The target was a phage tail assembly chaperone from Thalassolituus.

Target sequence: MSEETGKKIGLTIGEDELRFNVSLSAYNNCLNSMTESNKVAPSFNFAIATVHPEDKEKLMVWLDQGLATDIAGHLMTEFRPKVQITVKA

Starting minibinder sequence: SRLEELASSSEKGRRALDIALDFYESYEKYGSGYTEEQIENDLEDAAQNAREWYDLDDEIGEIAIDAFYELLA

All structures and effects on binding described here were predicted by computation, and none was measured in a laboratory.

With Ser26Val and Gly33Lys, both in the binder's second helix, the predicted affinity for the target fell. Ser26 had rested against target Phe44 and hydrogen-bonded to target Asn45. Valine, lacking a hydroxyl, exchanged that bond for packing against target Ala41 and Asn45, while Lys33 added contacts with the target's Ser37 backbone and Asn38. Binder Lys29 and Tyr30 both lost touch with target Phe44. The new contacts apparently did not repay these losses, and the starting design remained the running best.

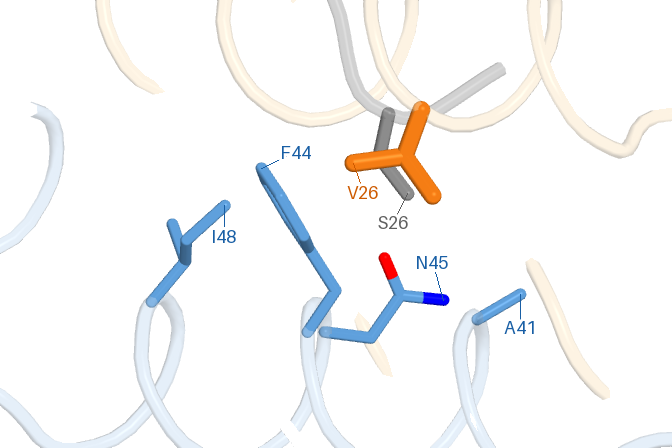
Ser26Val beside target Ala41, Phe44, Asn45 and Ile48, with the old side chain in gray, the new one in orange and the target's residues in blue. These views use one predicted model apiece and draw its polar contacts as dashes; a bond that most other predictions lack is treated as absent in the text.

The second round paired Asp22Lys with Ser26Ala, and predicted binding was far looser than that of the running best. No reliable complex emerged, leaving only the old contacts as a guide. Binder Asp22 had formed a salt bridge with target Lys56, which a lysine would be expected to repel, and alanine could not supply the hydrogen bond from Ser26 to target Asn45.

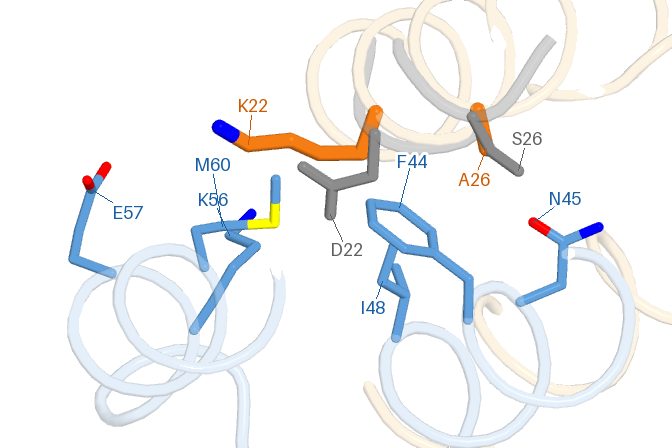
Asp22Lys and Ser26Ala near target Phe44, Asn45, Ile48 and Lys56.

The Tyr30Phe variant was predicted to associate with the target more readily than the running best. Either ring lay against target Val40, Ala41 and Phe44, and binder Tyr34 gained a contact with target Pro42. The tyrosine hydroxyl had made no hydrogen bond to the target, so a plain aromatic ring probably suited this hydrophobic patch better. Phe30 was carried forward.

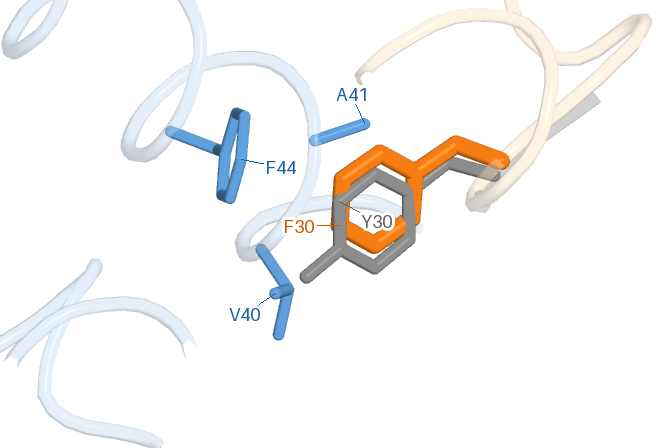
Tyr30Phe against target Val40, Ala41 and Phe44.

The computed affinity conferred by Lys29Asp and Glu52Tyr trailed that of the running best by a wide margin. Binder Lys29 had lain across target Phe44 and paired with target Asp64, whereas the short, negative aspartate held no lasting contact. In the third helix, Tyr52 reached target Lys8 but gave up the glutamate's hydrogen bonds to target Asn21 and the Gly6 backbone. Either change could have been costly.

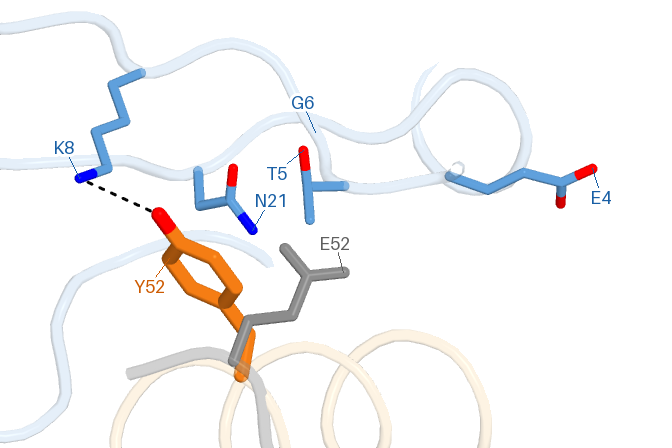
Glu52Tyr among target Glu4, Thr5, Gly6, Lys8 and Asn21.

Together, Ser26Ile, Asp45Asn and Asn49Met greatly weakened predicted binding, and the binder could not be placed with confidence. Besides the bond from Ser26, two polar sites were disturbed. Binder Asp45 had hydrogen-bonded to target Ser25, Asn29 and the Ala26 backbone, and binder Asn49 to target Asn21 and the backbone from Ala49 to Val51. Methionine could not reproduce the amide's bonds, although its share of the loss was unknown.

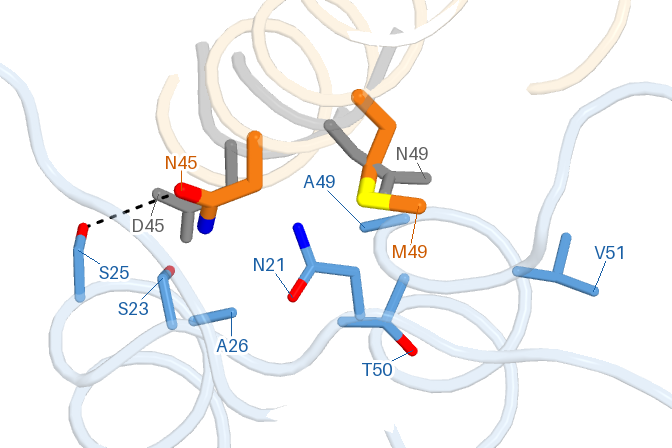
Asp45Asn and Asn49Met near target Asn21, Ser25, Ala26, Ala49, Thr50 and Val51.

The Glu25Phe change was about neutral for modelled binding and was not kept. Binder Glu25, in the second helix, had touched target Met60 and sat near the like charge of target Asp64. Phenylalanine removed that repulsion and met target Phe44, but the salt bridge from binder Lys29 to Asp64 disappeared, so gain and loss may have cancelled.

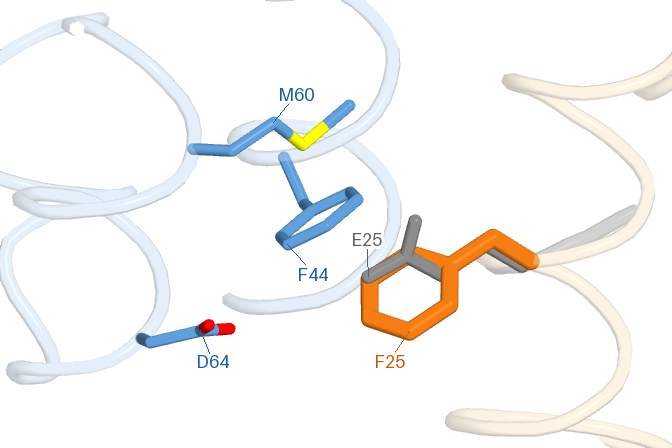
Glu25Phe beside target Phe44, Met60 and Asp64.

With Phe30Leu, predicted affinity dropped sharply. Leucine still touched target Ala41 and Phe44 but no longer reached Val40, and binder Lys29 came away from target Phe44. Hydrophobicity alone seemed insufficient here, with the patch favoring the length and broad face of a ring.

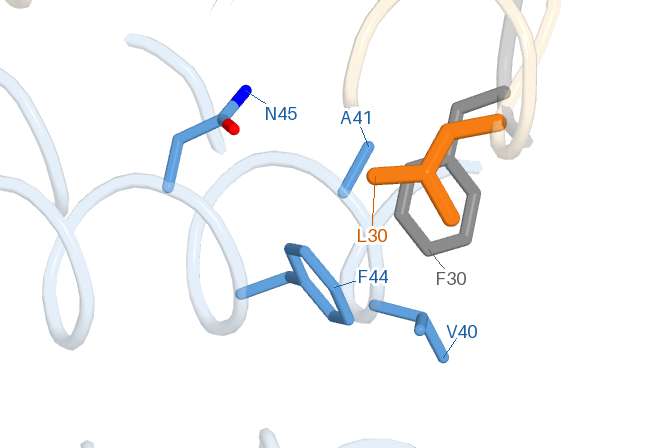
Phe30Leu near target Val40, Ala41, Phe44 and Asn45.

The next round combined Phe30Tyr with Tyr54Ile, giving a complex predicted to be much looser than the running best. The first substitution undid the earlier gain while touching the same target residues. Isoleucine, like the tyrosine before it, met target Pro53, but nearby hydrogen bonds were lost, from binder Asn49 to target Asn21 and from binder Glu52 to the target's Gly6 backbone. The size of the decline suggested that removing the ring at 54 added to the cost.

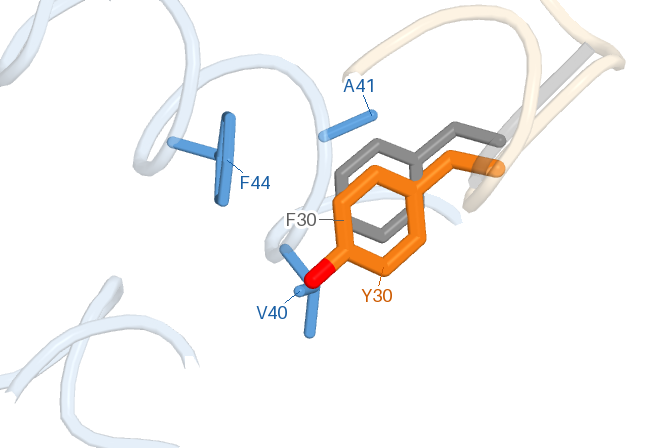
Phe30Tyr against target Val40, Ala41 and Phe44.

A variant bearing Lys29Arg and Gly33Gln was computed to bind more readily than the running best, and both substitutions were retained. Arginine preserved the contact with target Phe44 and the salt bridge to target Asp64. Gln33 only grazed target Asn38 and Ala41, where glycine had made a backbone hydrogen bond to Asn38. The flat guanidinium group may have suited a site both aromatic and acidic, or glutamine may have steadied the helix, but the contacts showed no clear cause.

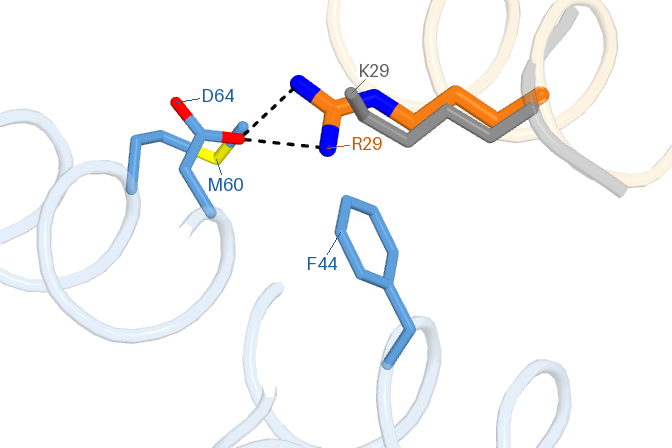
Lys29Arg beside target Phe44, Met60 and Asp64.

The affinity predicted for Ser26Gln with Phe30Val fell far short of the running best. Gln26 stayed against target Phe44 without bonding to target Asn45, and the small valine reached only target Ala41. Between them, binder Arg29 lost both Phe44 and Asp64 on the target. As with leucine, a smaller side chain at 30 appeared to leave the hydrophobic patch poorly covered.

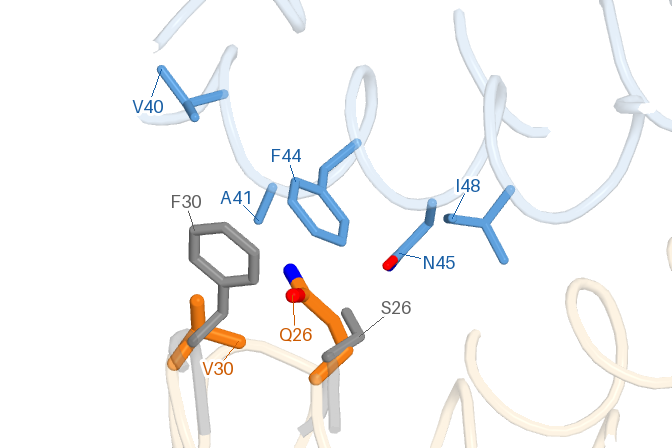
Ser26Gln and Phe30Val near target Val40, Ala41, Phe44, Asn45 and Ile48.

Tyr34Gln and Ala73Gln jointly strengthened predicted binding and entered the running best. In the loop after the second helix, Gln34 kept the tyrosine's hydrogen bond to target Asn45 while shedding its packing against target Ala41 and Asn45. Position 73, at the binder's C-terminus, had no persistent contact in either form. The ring at 34 thus seemed dispensable, though the contacts did not explain the improvement.

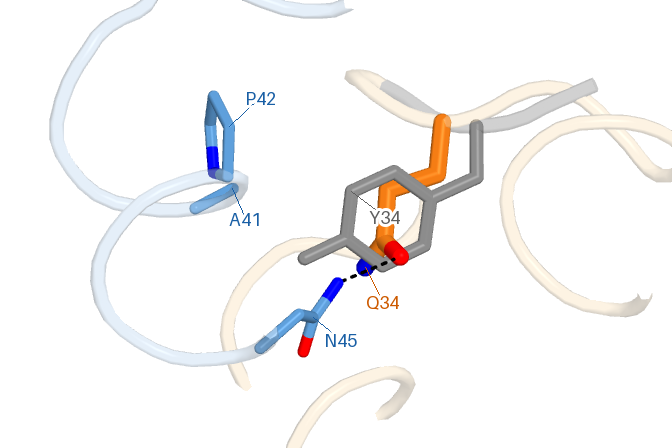
Tyr34Gln near target Ala41, Pro42 and Asn45.

The Phe23Tyr and Gln33Tyr changes hurt modelled binding. Binder Phe23, in the second helix, had nestled against target Asn45, Ile48 and Ala49. Tyrosine hydrogen-bonded to the backbone of target Asn45 and Ala49 but lost the packing on Ala49. Tyr33 kept the backbone bond to target Asn38 and leaned on that residue, while binder Trp53 lost target Arg19. Burying a hydroxyl at 23 may have cost more than its bonds returned, although it was not tested alone.

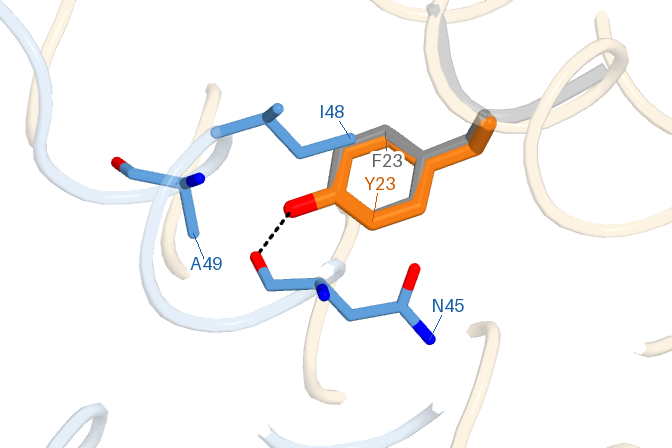
Phe23Tyr against target Asn45, Ile48 and Ala49.

With Glu52Asp, the computed affinity declined. The glutamate had run along target Glu3, Glu4 and Thr5 and hydrogen-bonded to the target's Gly6 backbone and Asn21. Aspartate retained only Thr5 and Asn21, and binder Trp53 again lost target Arg19. Since the charge was unchanged, reach was the likely limitation.

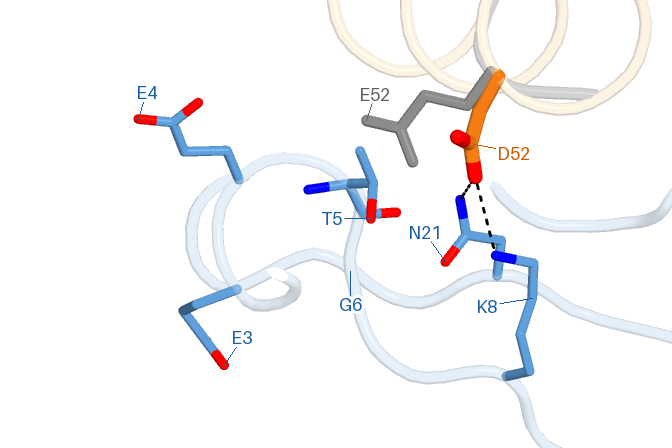
Glu52Asp among target Glu3, Glu4, Thr5, Gly6, Lys8 and Asn21.

Ser8Asn, Asp42Asn and Ala50Thr came next, and the prediction was for tighter binding than the running best. Position 8, in the first helix, stayed clear of the target. In the third helix, Asn42 rested against target Asn45 where aspartate had hydrogen-bonded to it, and Thr50 brushed target Pro53, which alanine had not steadily reached. These small shifts singled out no cause, and all three substitutions were carried forward.

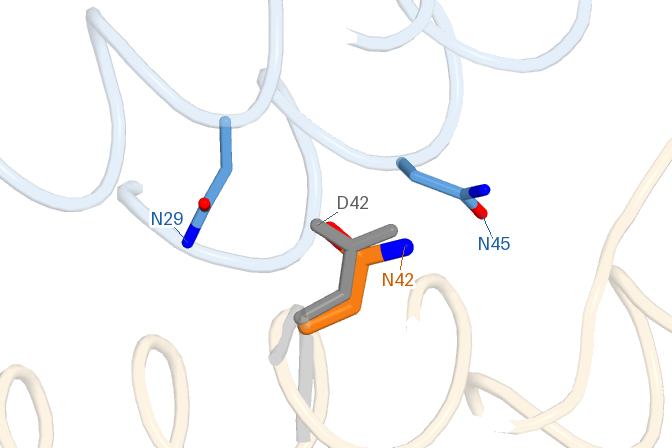
Asp42Asn near target Asn29 and Asn45.

The variant with Asp22Glu, Ser26Asp and Ala46Gln was predicted to associate far less readily than the running best, and it yielded no trustworthy bound structure. Aspartate at 26 would have put a charge beside target Phe44, and glutamine might have crowded the spot where binder Ala46 met target Ala49. Glu22 kept the charge that had paired with target Lys56 but altered its reach.

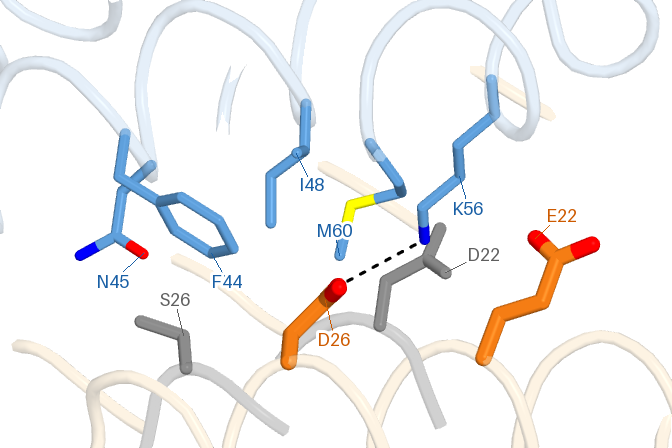
Ser26Asp and Asp22Glu near target Phe44, Asn45, Ile48, Lys56 and Met60.

The modelled affinity conferred by Asn42Trp, Ala46Thr and Glu52Lys lay well below that of the running best. Trp42 added a hydrogen bond to the backbone of target Asn45, and Thr46 still met target Ala49, but binder Phe23 lost its hold on target Asn45, Ile48 and Ala49. The extra bulk may have displaced it. Lys52 only skimmed target Glu4, Thr5 and Asn21, without the glutamate's hydrogen bonds.

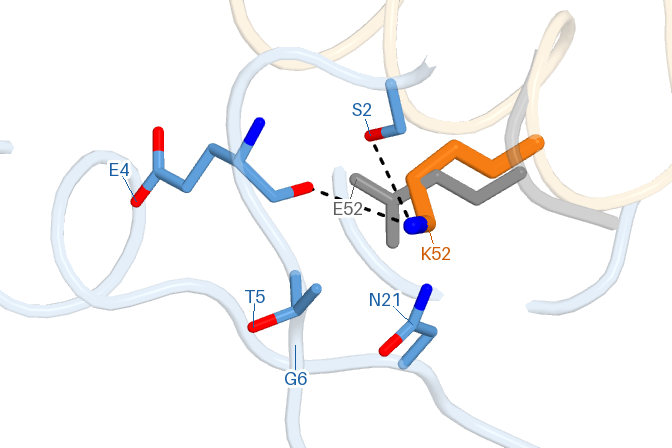
Glu52Lys near target Ser2, Glu4, Thr5, Gly6 and Asn21.

Asp22Glu, Gln38Arg and Gln48Ile markedly weakened predicted binding. Glu22 preserved the salt bridge to target Lys56. In the third helix, Arg38 hydrogen-bonded to target Ser33, which glutamine had scarcely reached, and position 48 remained out of contact. However, binder Asn49 lost target Asn21 and Ala49, and binder Glu52 lost its bond to the target's Gly6 backbone. These indirect losses may have mattered, but could not be traced to one substitution.

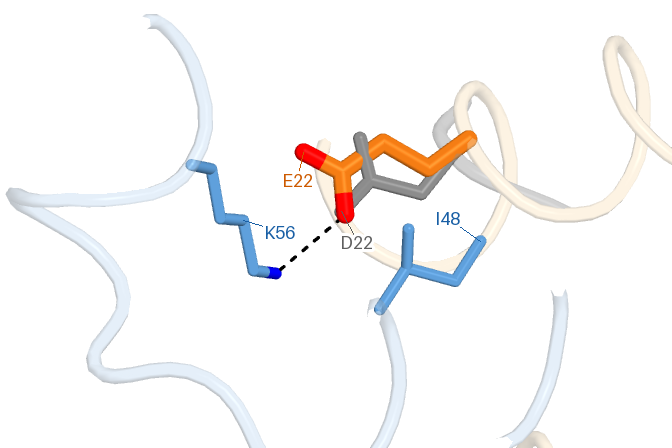
Asp22Glu beside target Ile48 and Lys56.

The Phe23Val, Arg29Lys and Asn42Asp changes badly hurt computed binding. Valine kept none of the ring's contacts with target Asn45, Ile48 and Ala49, and Lys29 touched target Phe44 without bridging to Asp64. Asp42 gained hydrogen bonds to target Asn29 and Asn45, while binder Asn49 lost its bond to target Asn21. Because Lys29 and Asp42 had both served in earlier running bests, the missing ring was the likeliest main cause, though it was not isolated.

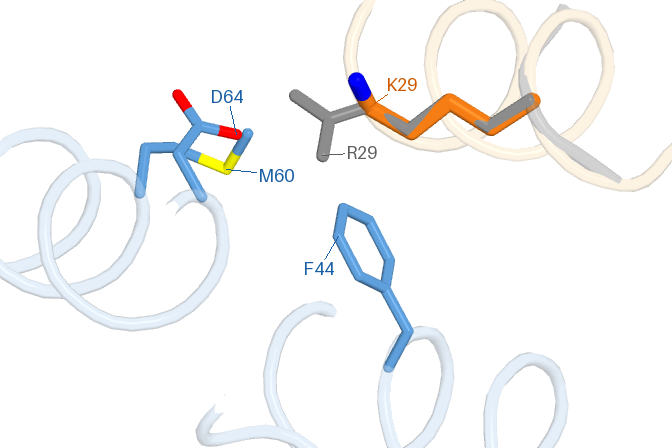
Arg29Lys beside target Phe44, Met60 and Asp64.

The best design overall came from the fourteenth round and carried Ser8Asn, Lys29Arg, Tyr30Phe, Gly33Gln, Tyr34Gln, Asp42Asn, Ala50Thr and Ala73Gln. It was predicted to bind far better than the starting design, with a confidently modelled interface.

Final sequence: SRLEELANSSEKGRRALDIALDFYESYERFGSQQTEEQIENNLEDAAQNTREWYDLDDEIGEIAIDAFYELLQ

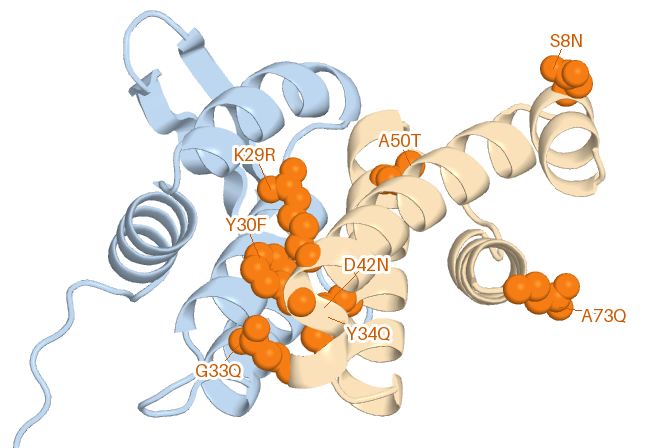
The final complex, with the target in pale blue, the binder in pale orange and the side chains that differ from the start as orange spheres.

The predictions favored a binder that laid aromatic rings from its second helix along the target's Val40 to Ala49 surface. The clearest preference was for phenylalanine at binder position 30, over tyrosine or leucine. Designs also fared best with Phe23 against target Ile48 and Ala49, a small hydroxyl-bearing Ser26 bonding to target Asn45, and complementary charges, with Asp22 facing target Lys56 and Arg29 facing target Asp64. Glutamine served at 33 and 34. These latter preferences rested on combined substitutions and were less certain.

On the binder's third helix, the predictions favored keeping the hydrogen bonds of Asp45 to target Ser25 and Asn29, of Asn49 to target Asn21 and the nearby backbone, and of a full-length Glu52 to target Asn21 and Gly6. The best design also had a neutral Asn42 and a small Ala46, with Tyr54 and the never-varied Trp53 covering target His52 and Pro53. The changes to avoid, on this evidence, were shrinking or hydroxylating the rings at 23 and 30, reversing the charges at 22, 29 or 52, replacing Ser26, and adding bulk around 42 and 46. New contacts at the edge of the interface seldom appeared to compensate for disturbing these positions.